Biochemist: Which surface does this nanobody cover on the antibiotic biosynthesis monooxygenase from Proteus? Here are the sequences.

Target: MIKVIAEDFIKSGSIETVLPLYQELVKASQQEALCISYDLFVDEKDPGHFIFIESWPNKEALDIHCNSEHFRRIIPMIKQYTKAESKITLVNSVFDKNID

Starting nanobody: EVQLLESGGGEVQPGGSLRLSCAASGFTFSDALMSWYRQAPGKQREWVSVISKGGLTEYAESVKGRFTISRDNAKNTLYLQMSSLRAEDTAVYYCARTQIIGRLKFDDSWGQGTLVTVKP

Here is the predicted structure of the unmutated complex.
């Protein structure tokens, strides 16, 4: 299982513009057969700092997501409203989880 | 030196079936993310389906349940089985290999396309 932290930094004047785009992206991504979870959060102290927390079964599923129609259409539309490059971090649990 | 050659297009009646093939060379086919796209006259090219090296698949909503993407790594060939064809499926169909060359960056290689015409 791969967990992804993806951070976007949106210009303060563009937040209302990007919200419908984010909503469509989140909905379509959650409907992918390979998506375990796909959720968008905002930094409590910075309303332009959006944080995706995603889970995918493996790298191949993530590659399919990044090649999806909704990703390839919507991400460039959002990019024109960013104030900095996105930050993508693949993360692992510090303590192994047992499935009991 | 990537070469992608589509075949199997033609004319078909509504409700009919076609199987498209894409012969691939110039790269390690078994490691590649492979896709089908289509472009109707006067329209933008649109994504149809993708298959990972391990056989994981996704489809555009407009073709889900009607089209099946598959690959034969021994023959370096990508397939698209199309069924229940409709007039809106009329397009030039393109085979594509996508290389992910960094964070959110893609390098696509394309074939020349094969025409599928569904008669009205």
């Amino acid at each position: 299982m791969i967990k992804v932290i993806a951070e976007d930094f949106i210009k303060s004047g563009s937040i209302e513009t990007v919200l419908p785009l984010y909503q469509e992206l989140v909905k379509a991504s959650q409907q992918e057969a390979l998506c375990i979870s796909y959720d968008l959060f905002v930094d409590e102290k910075d309303p332009g700092h959006f944080i995706f927390i995603e889970s995918w079964p493996n790298k191949e599923a993530l590659d399919i997501h990044c090649n999806s129609e909704h990703f390839r259409r919507i991400i460039p539309m959002i990019k024109q409203y960013t104030k900095a490059e996105s930050k993508i971090t693949l993360v692992n649990s510090v303590f192994d989880k047992n499935i009991d | 030196e990537v070469q992608l050659l589509e075949s199997g297009g033609g004319e078909v009646q509504p409700g009919g079936s076609l199987r498209l093939s894409c012969a691939a060379s110039g790269f390690t086919f078994s490691d590649a993310l492979m896709s089908w796209y289509r472009q109707a006259p006067g329209k933008q090219r649109e994504w149809v389906s993708v298959i990972s090296k391990g056989g994981l698949t996704e489809y555009a909503e407009s073709v889900k349940g009607r089209f099946t993407i598959s690959r034969d790594n021994a023959k370096n060939t990508l397939y698209l089985q199309m069924s229940s064809l409709r007039a809106e499926d009329t397009a030039v169909y393109y085979c594509a290999r996508t290389q992910i060359i960094g964070r959110l960056k893609f390098d696509d290689s394309w074939g020349q396309g094969t025409l599928v015409t569904v008669k009205p």

Structural biologist: It covers a mostly helical patch and a neighboring loop. CDR2 lies against the target's E60, I64 and loop residues E32 to L34, CDR1 meets target N67, and CDR3 reaches the target's C66, F71 and R72. Numbering is sequential along each chain, with no antibody scheme. All the structures are models, and their implications for binding are estimates that no experiment has checked.

Biochemist: Taking that nanobody as the working design, what does the substitution D108V do?

Structural biologist: D108, in CDR3, forms a salt bridge with target R72. Predicted affinity falls with valine, and the mutant has no reliable placement on the target. Valine cannot pair with arginine's positive charge, which probably accounts for the loss.

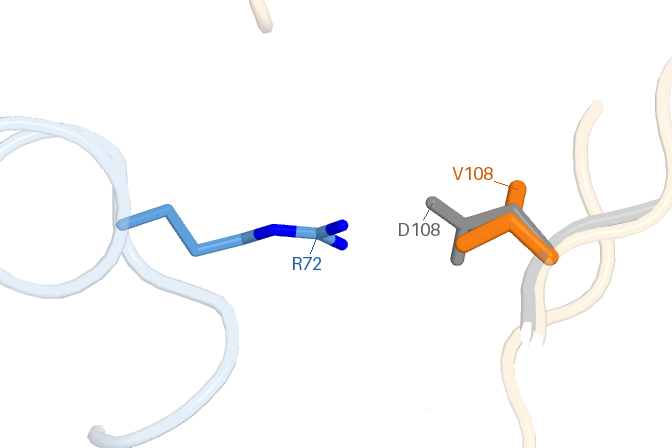
D108V is overlaid on the working design's pose near target R72, with the old side chain gray, the new one orange and target residues blue. Each close-up shows one of several predicted models, with close polar atoms joined by dashes; the text follows the consensus of the predictions, so the two can differ.

Biochemist: What about S52N, in CDR2?

Structural biologist: S52 hydrogen bonds to target E60 and rests against both E60 and I64. The mutant is less likely to bind, by the model, and its position is uncertain. Asparagine can also donate hydrogen bonds, so the trouble may be its greater size or different geometry.

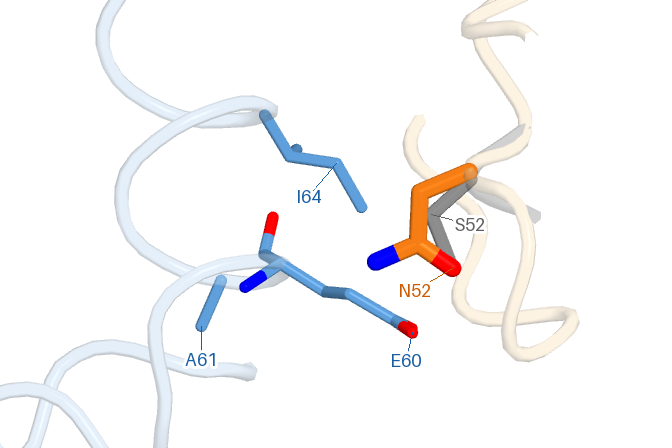
S52N is overlaid on the working design's pose, with target E60, A61 and I64.

Biochemist: And G54R, in the same loop?

Structural biologist: G54 hydrogen bonds to target E60 through its backbone. Arginine is expected to reduce affinity, and no convincing complex emerges. Its charge complements glutamate, but such a long side chain may be hard to accommodate here.

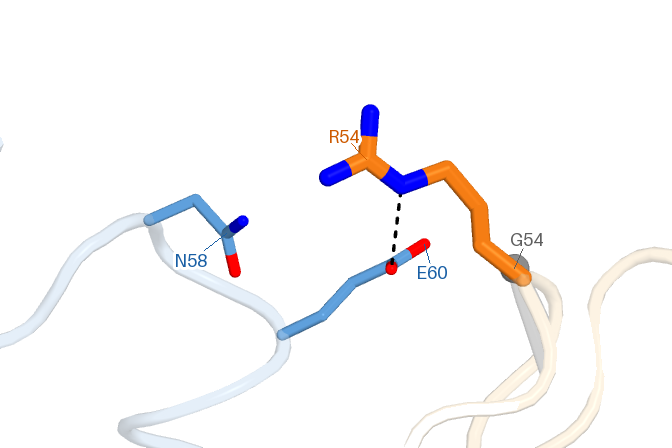
G54R is shown with target N58 and E60.

Biochemist: How does V50K fare?

Structural biologist: V50, also in CDR2, makes a hydrophobic contact with target I64. With lysine, predicted affinity falls. The resulting contacts are uncertain, but burying a charge against isoleucine would plausibly cost hydration and offer no partner in return.

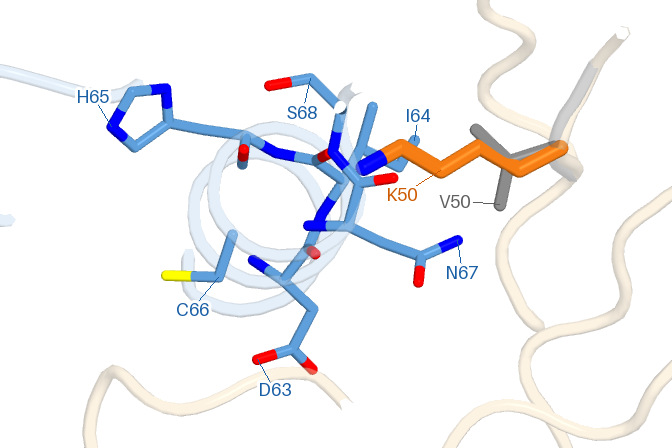
V50K is overlaid on the working design's pose, beside target residues D63 to S68.

Biochemist: What happens with G54S?

Structural biologist: Glycine offers only that backbone hydrogen bond to target E60. Serine is expected to enhance affinity, and G54S enters the working design. The backbone bond stays and the hydroxyl adds its own bond to E60, probably securing the carboxylate with little extra bulk.

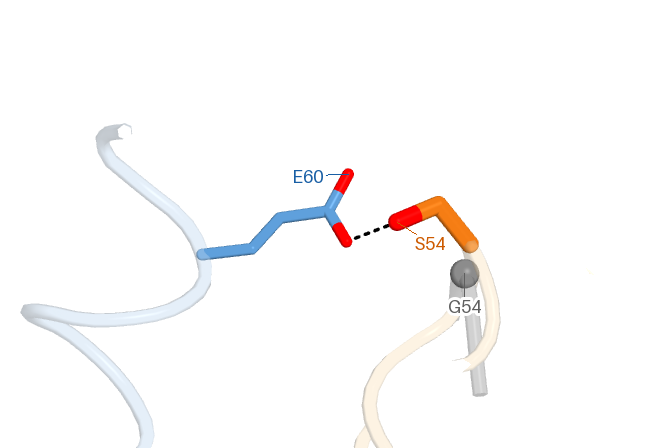
G54S is shown beside target E60.

Biochemist: What does I100L do in CDR3?

Structural biologist: I100 rests against target D63. The leucine mutant is less likely to bind, by the model. Leucine touches target C66 instead, while binder L104 loses target F71 and binder F106 loses C66. Binder L33 gains contact with target D63 and I64, and framework W47 with target E69, but apparently not enough to compensate. Moving the side chain's branch point may disturb how CDR3 sits.

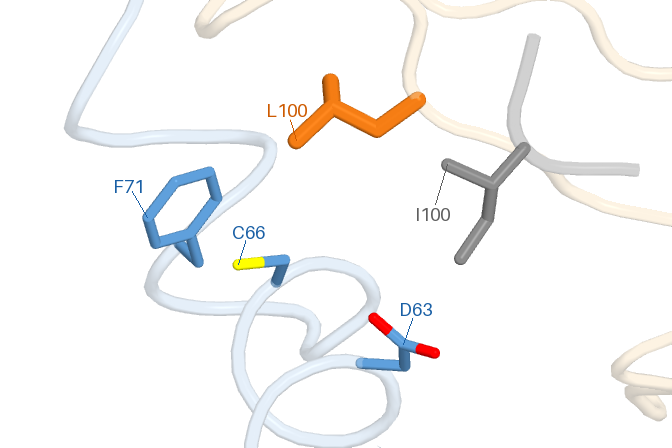
I100L is shown with target D63, C66 and F71.

Biochemist: And E58D, in CDR2?

Structural biologist: E58 hydrogen bonds to the backbone of target A33 and L34 and touches both, along with I64 and the similarly charged E32. Predicted affinity rises with aspartate, so E58D joins G54S in the working design. D58 keeps only the bond and packing with A33, and remains near E32. A shorter side chain might fit this loop with less strain, but the contacts alone don't explain the gain.

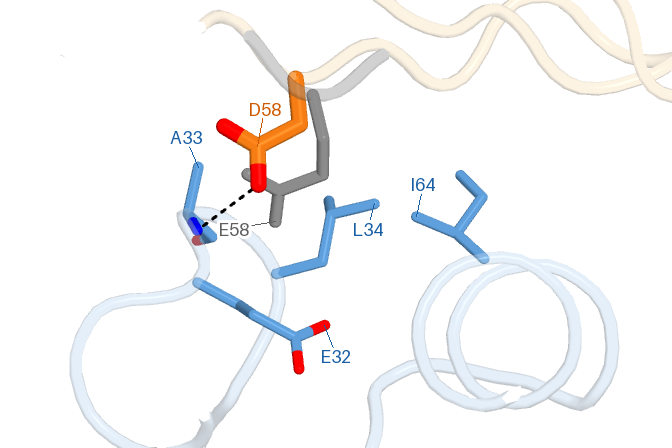
E58D is shown with target E32, A33, L34 and I64.

Biochemist: What is the effect of L56W?

Structural biologist: L56, in CDR2, nestles among the target's L34, E60 and A61. Tryptophan is expected to reduce affinity greatly. The model finds no dependable arrangement, perhaps because the indole ring is too large for the space leucine fills.

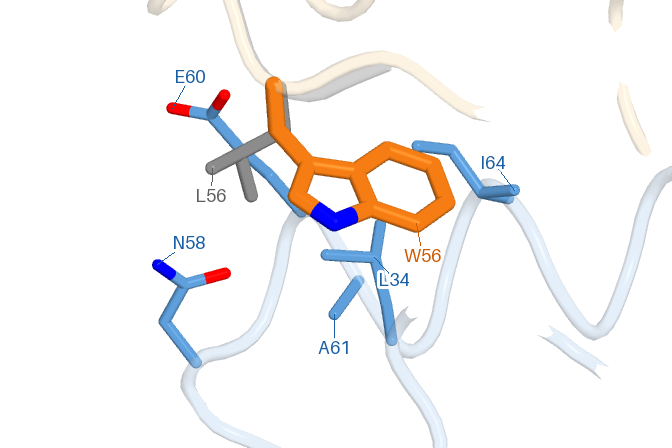
L56W is overlaid on the working design's pose, among target L34, N58, E60, A61 and I64.

Biochemist: Turning to CDR1, what about L33H?

Structural biologist: L33 lies against target N67. Predicted affinity falls sharply with histidine, and the binding geometry becomes unclear. Although asparagine is polar, a flat, polar ring may be a poor replacement for leucine's shape and nonpolar surface.

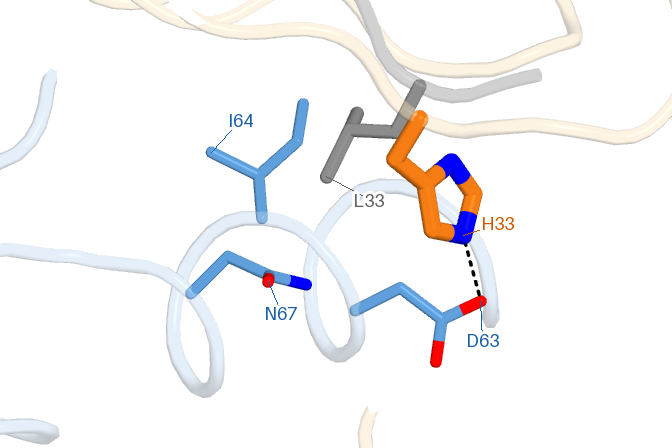
L33H is shown with target D63, I64 and N67.

Biochemist: How does D108E compare with the working design?

Structural biologist: The aspartate pairs with target R72. With glutamate the nanobody is much less likely to bind, by the model. E108 still makes the salt bridge, so the contacts leave this loss unexplained. The extra methylene might demand a strained side chain or loop conformation.

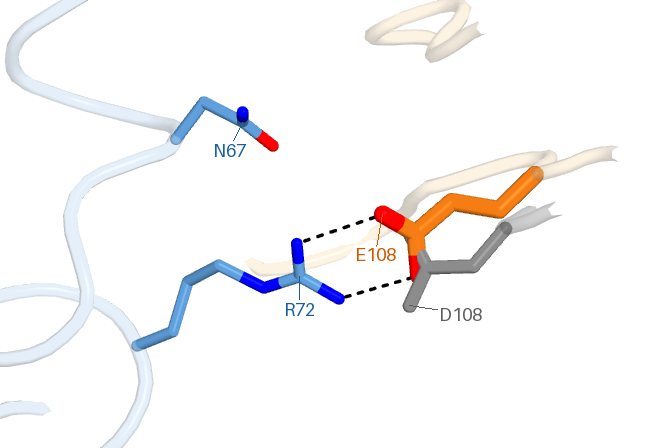
D108E is shown with target N67 and R72.

Biochemist: What about F106Y?

Structural biologist: F106, in CDR3, sets its ring against target C66 and R72. Predicted affinity rises substantially, and the working design becomes G54S+E58D+F106Y. Tyrosine preserves that packing and adds a hydrogen bond to the backbone of C66. The ring probably holds the new hydroxyl where it can bond with little rearrangement.

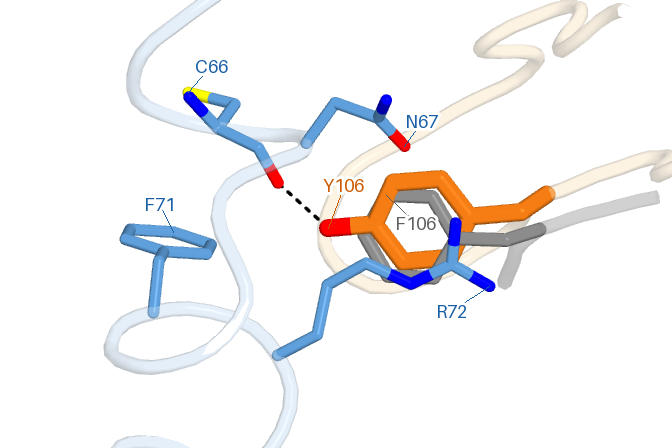
F106Y is shown with target C66, N67, F71 and R72.

Biochemist: What does L33S do in that background?

Structural biologist: L33 still leans on target N67. Serine is expected to reduce affinity markedly, and the mutant lacks a well-defined pose. This small, polar side chain probably leaves empty the space that leucine occupies.

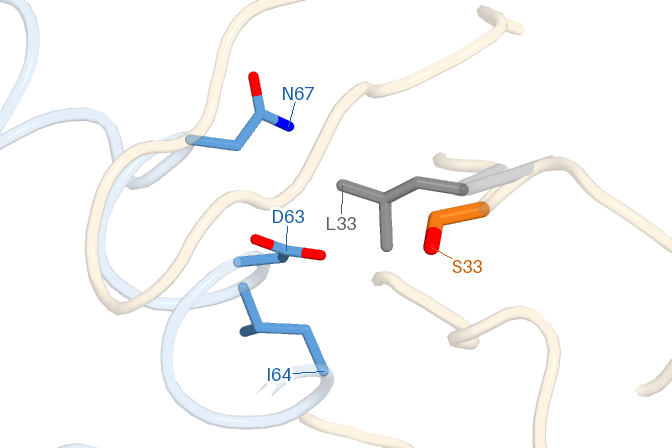
L33S is overlaid on the working design's pose, near target D63, I64 and N67.

Biochemist: And Y106E?

Structural biologist: Y106 contacts target C66 and R72 and bonds to the C66 backbone. Predicted affinity falls steeply with glutamate, leaving no trustworthy complex to inspect. An acid could in principle pair with R72, but that seems no substitute for the aromatic ring and its hydroxyl.

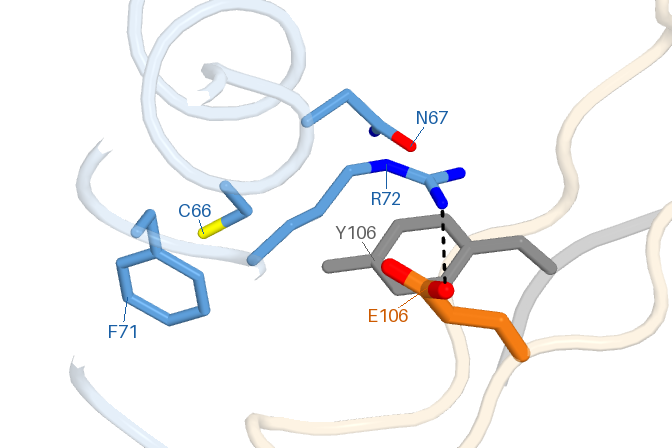
Y106E is shown with target C66, N67, F71 and R72.

Biochemist: How does the model treat D108K?

Structural biologist: This replaces the acidic partner of target R72. The mutant is far less likely to bind, by the model, which cannot place it reliably. Lysine removes the salt bridge and presumably repels the arginine as well.

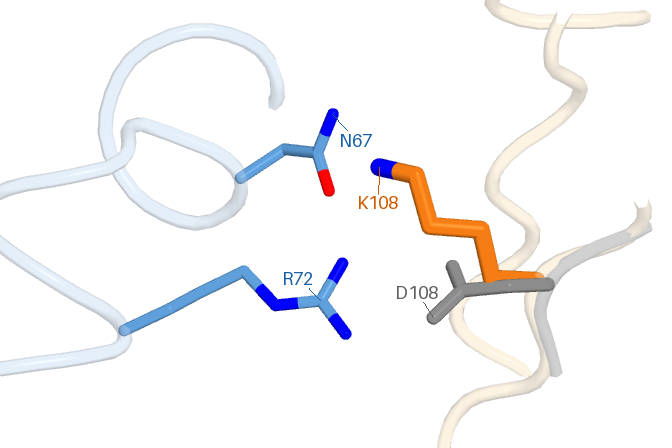
D108K is overlaid on the working design's pose, near target N67 and R72.

Biochemist: What happens with L33N?

Structural biologist: Again the original contact is leucine against target N67. Asparagine is expected to reduce affinity greatly, and no clear binding mode appears. It is close to leucine in size, so together with histidine and serine it suggests that this position needs nonpolar packing.

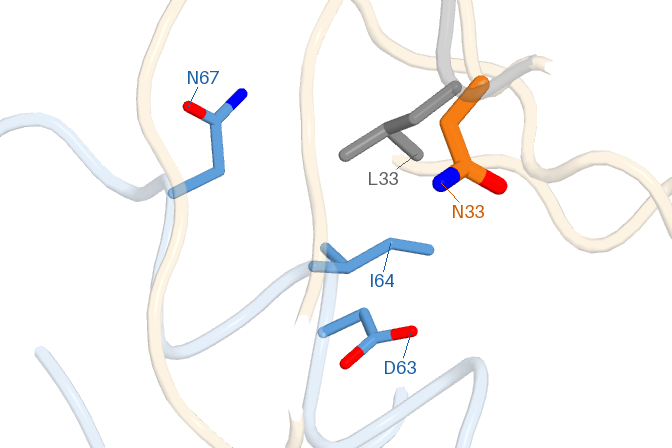
L33N is overlaid on the working design's pose, beside target D63, I64 and N67.

Biochemist: And S54R?

Structural biologist: S54 bonds to target E60 through both backbone and hydroxyl. With arginine, predicted affinity falls a long way. R54 keeps the backbone bond, lies against E60 and even forms a salt bridge with it, so the contacts don't account for the drop. As with G54R, the cost of fitting and immobilizing a long side chain may outweigh the attraction.

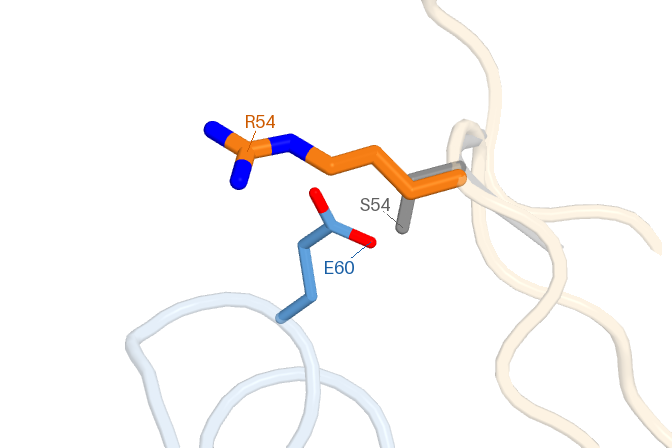
S54R is shown beside target E60.

Biochemist: What does I100V do?

Structural biologist: Isoleucine here touches target D63. The valine mutant is less likely to bind, by the model. V100 only grazes target D63 and N67, while binder T98 loses its contact with N67 and binder Y106 its packing against target C66. Taken with I100L, this suggests that isoleucine's length and branching both help seat CDR3.

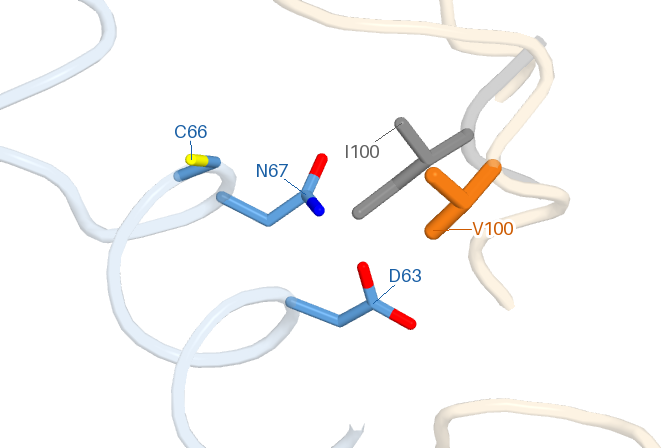
I100V is shown with target D63, C66 and N67.

Biochemist: What about Y106H?

Structural biologist: Tyrosine lies against target C66 and R72 and bonds to the C66 backbone. Histidine is expected to reduce affinity. It retains the hydrogen bond and the R72 contact but loses the packing against C66. Elsewhere, binder R103 gains target F71 and binder L104 loses target P76. The smaller ring probably fills the site less well.

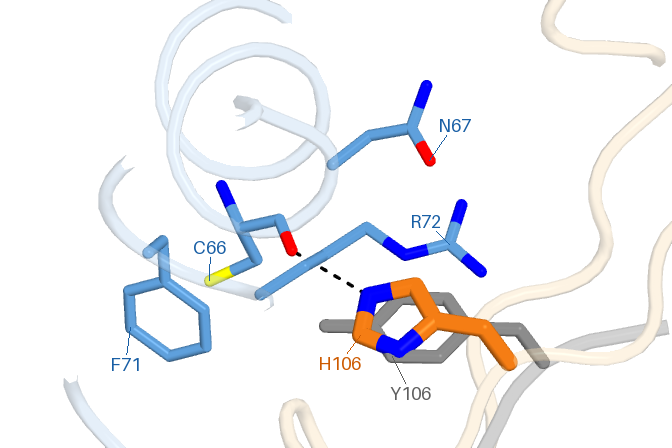
Y106H is shown with target C66, N67, F71 and R72.

Biochemist: Which design ranks highest overall?

Structural biologist: G54S+E58D+F106Y, which has a confidently modeled interface and much higher predicted affinity than the starting nanobody.

Its sequence: EVQLLESGGGEVQPGGSLRLSCAASGFTFSDALMSWYRQAPGKQREWVSVISKSGLTDYAESVKGRFTISRDNAKNTLYLQMSSLRAEDTAVYYCARTQIIGRLKYDDSWGQGTLVTVKP

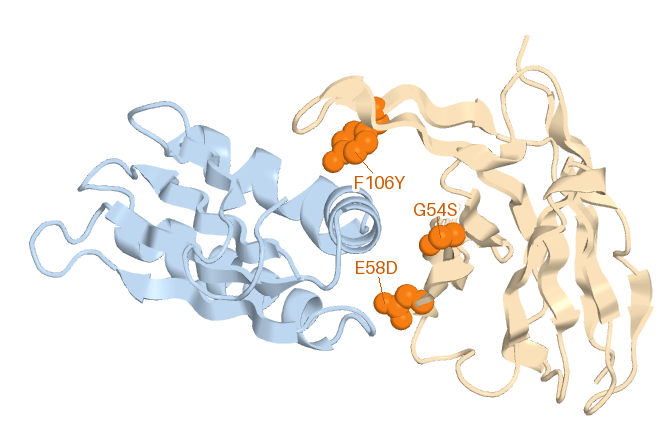
The whole final complex is shown with the target pale blue, the binder pale orange and the side chains of G54S+E58D+F106Y as orange spheres.

Biochemist: So what does this target want from a binder?

Structural biologist: The predictions favor closely fitted side chains that add hydrogen bonds without much bulk. In CDR2, that means serines at 52 and 54 for target E60, and aspartate at 58 against the backbone of target A33. In CDR3, they favor tyrosine at 106, for ring packing on target C66 and R72 plus a bond to the C66 backbone, and aspartate specifically at 108 to pair with R72.

Around these, the model prefers aliphatic residues on the binder: L33 against target N67, V50 against target I64, L56 against target L34 and A61, and I100 against target D63. Binder L104 also covers the target's F71, I75 and P76, though no mutant tests it directly.

The predictions argue against polar replacements at binder positions 33 and 50, bulkier groups in place of S52, S54 or L56, reshaping I100, and shrinking or removing the ring at 106. Complementary charge is not enough either: arginine at 54 and glutamate at 108 can both form modeled salt bridges, yet the shorter serine and aspartate are strongly favored.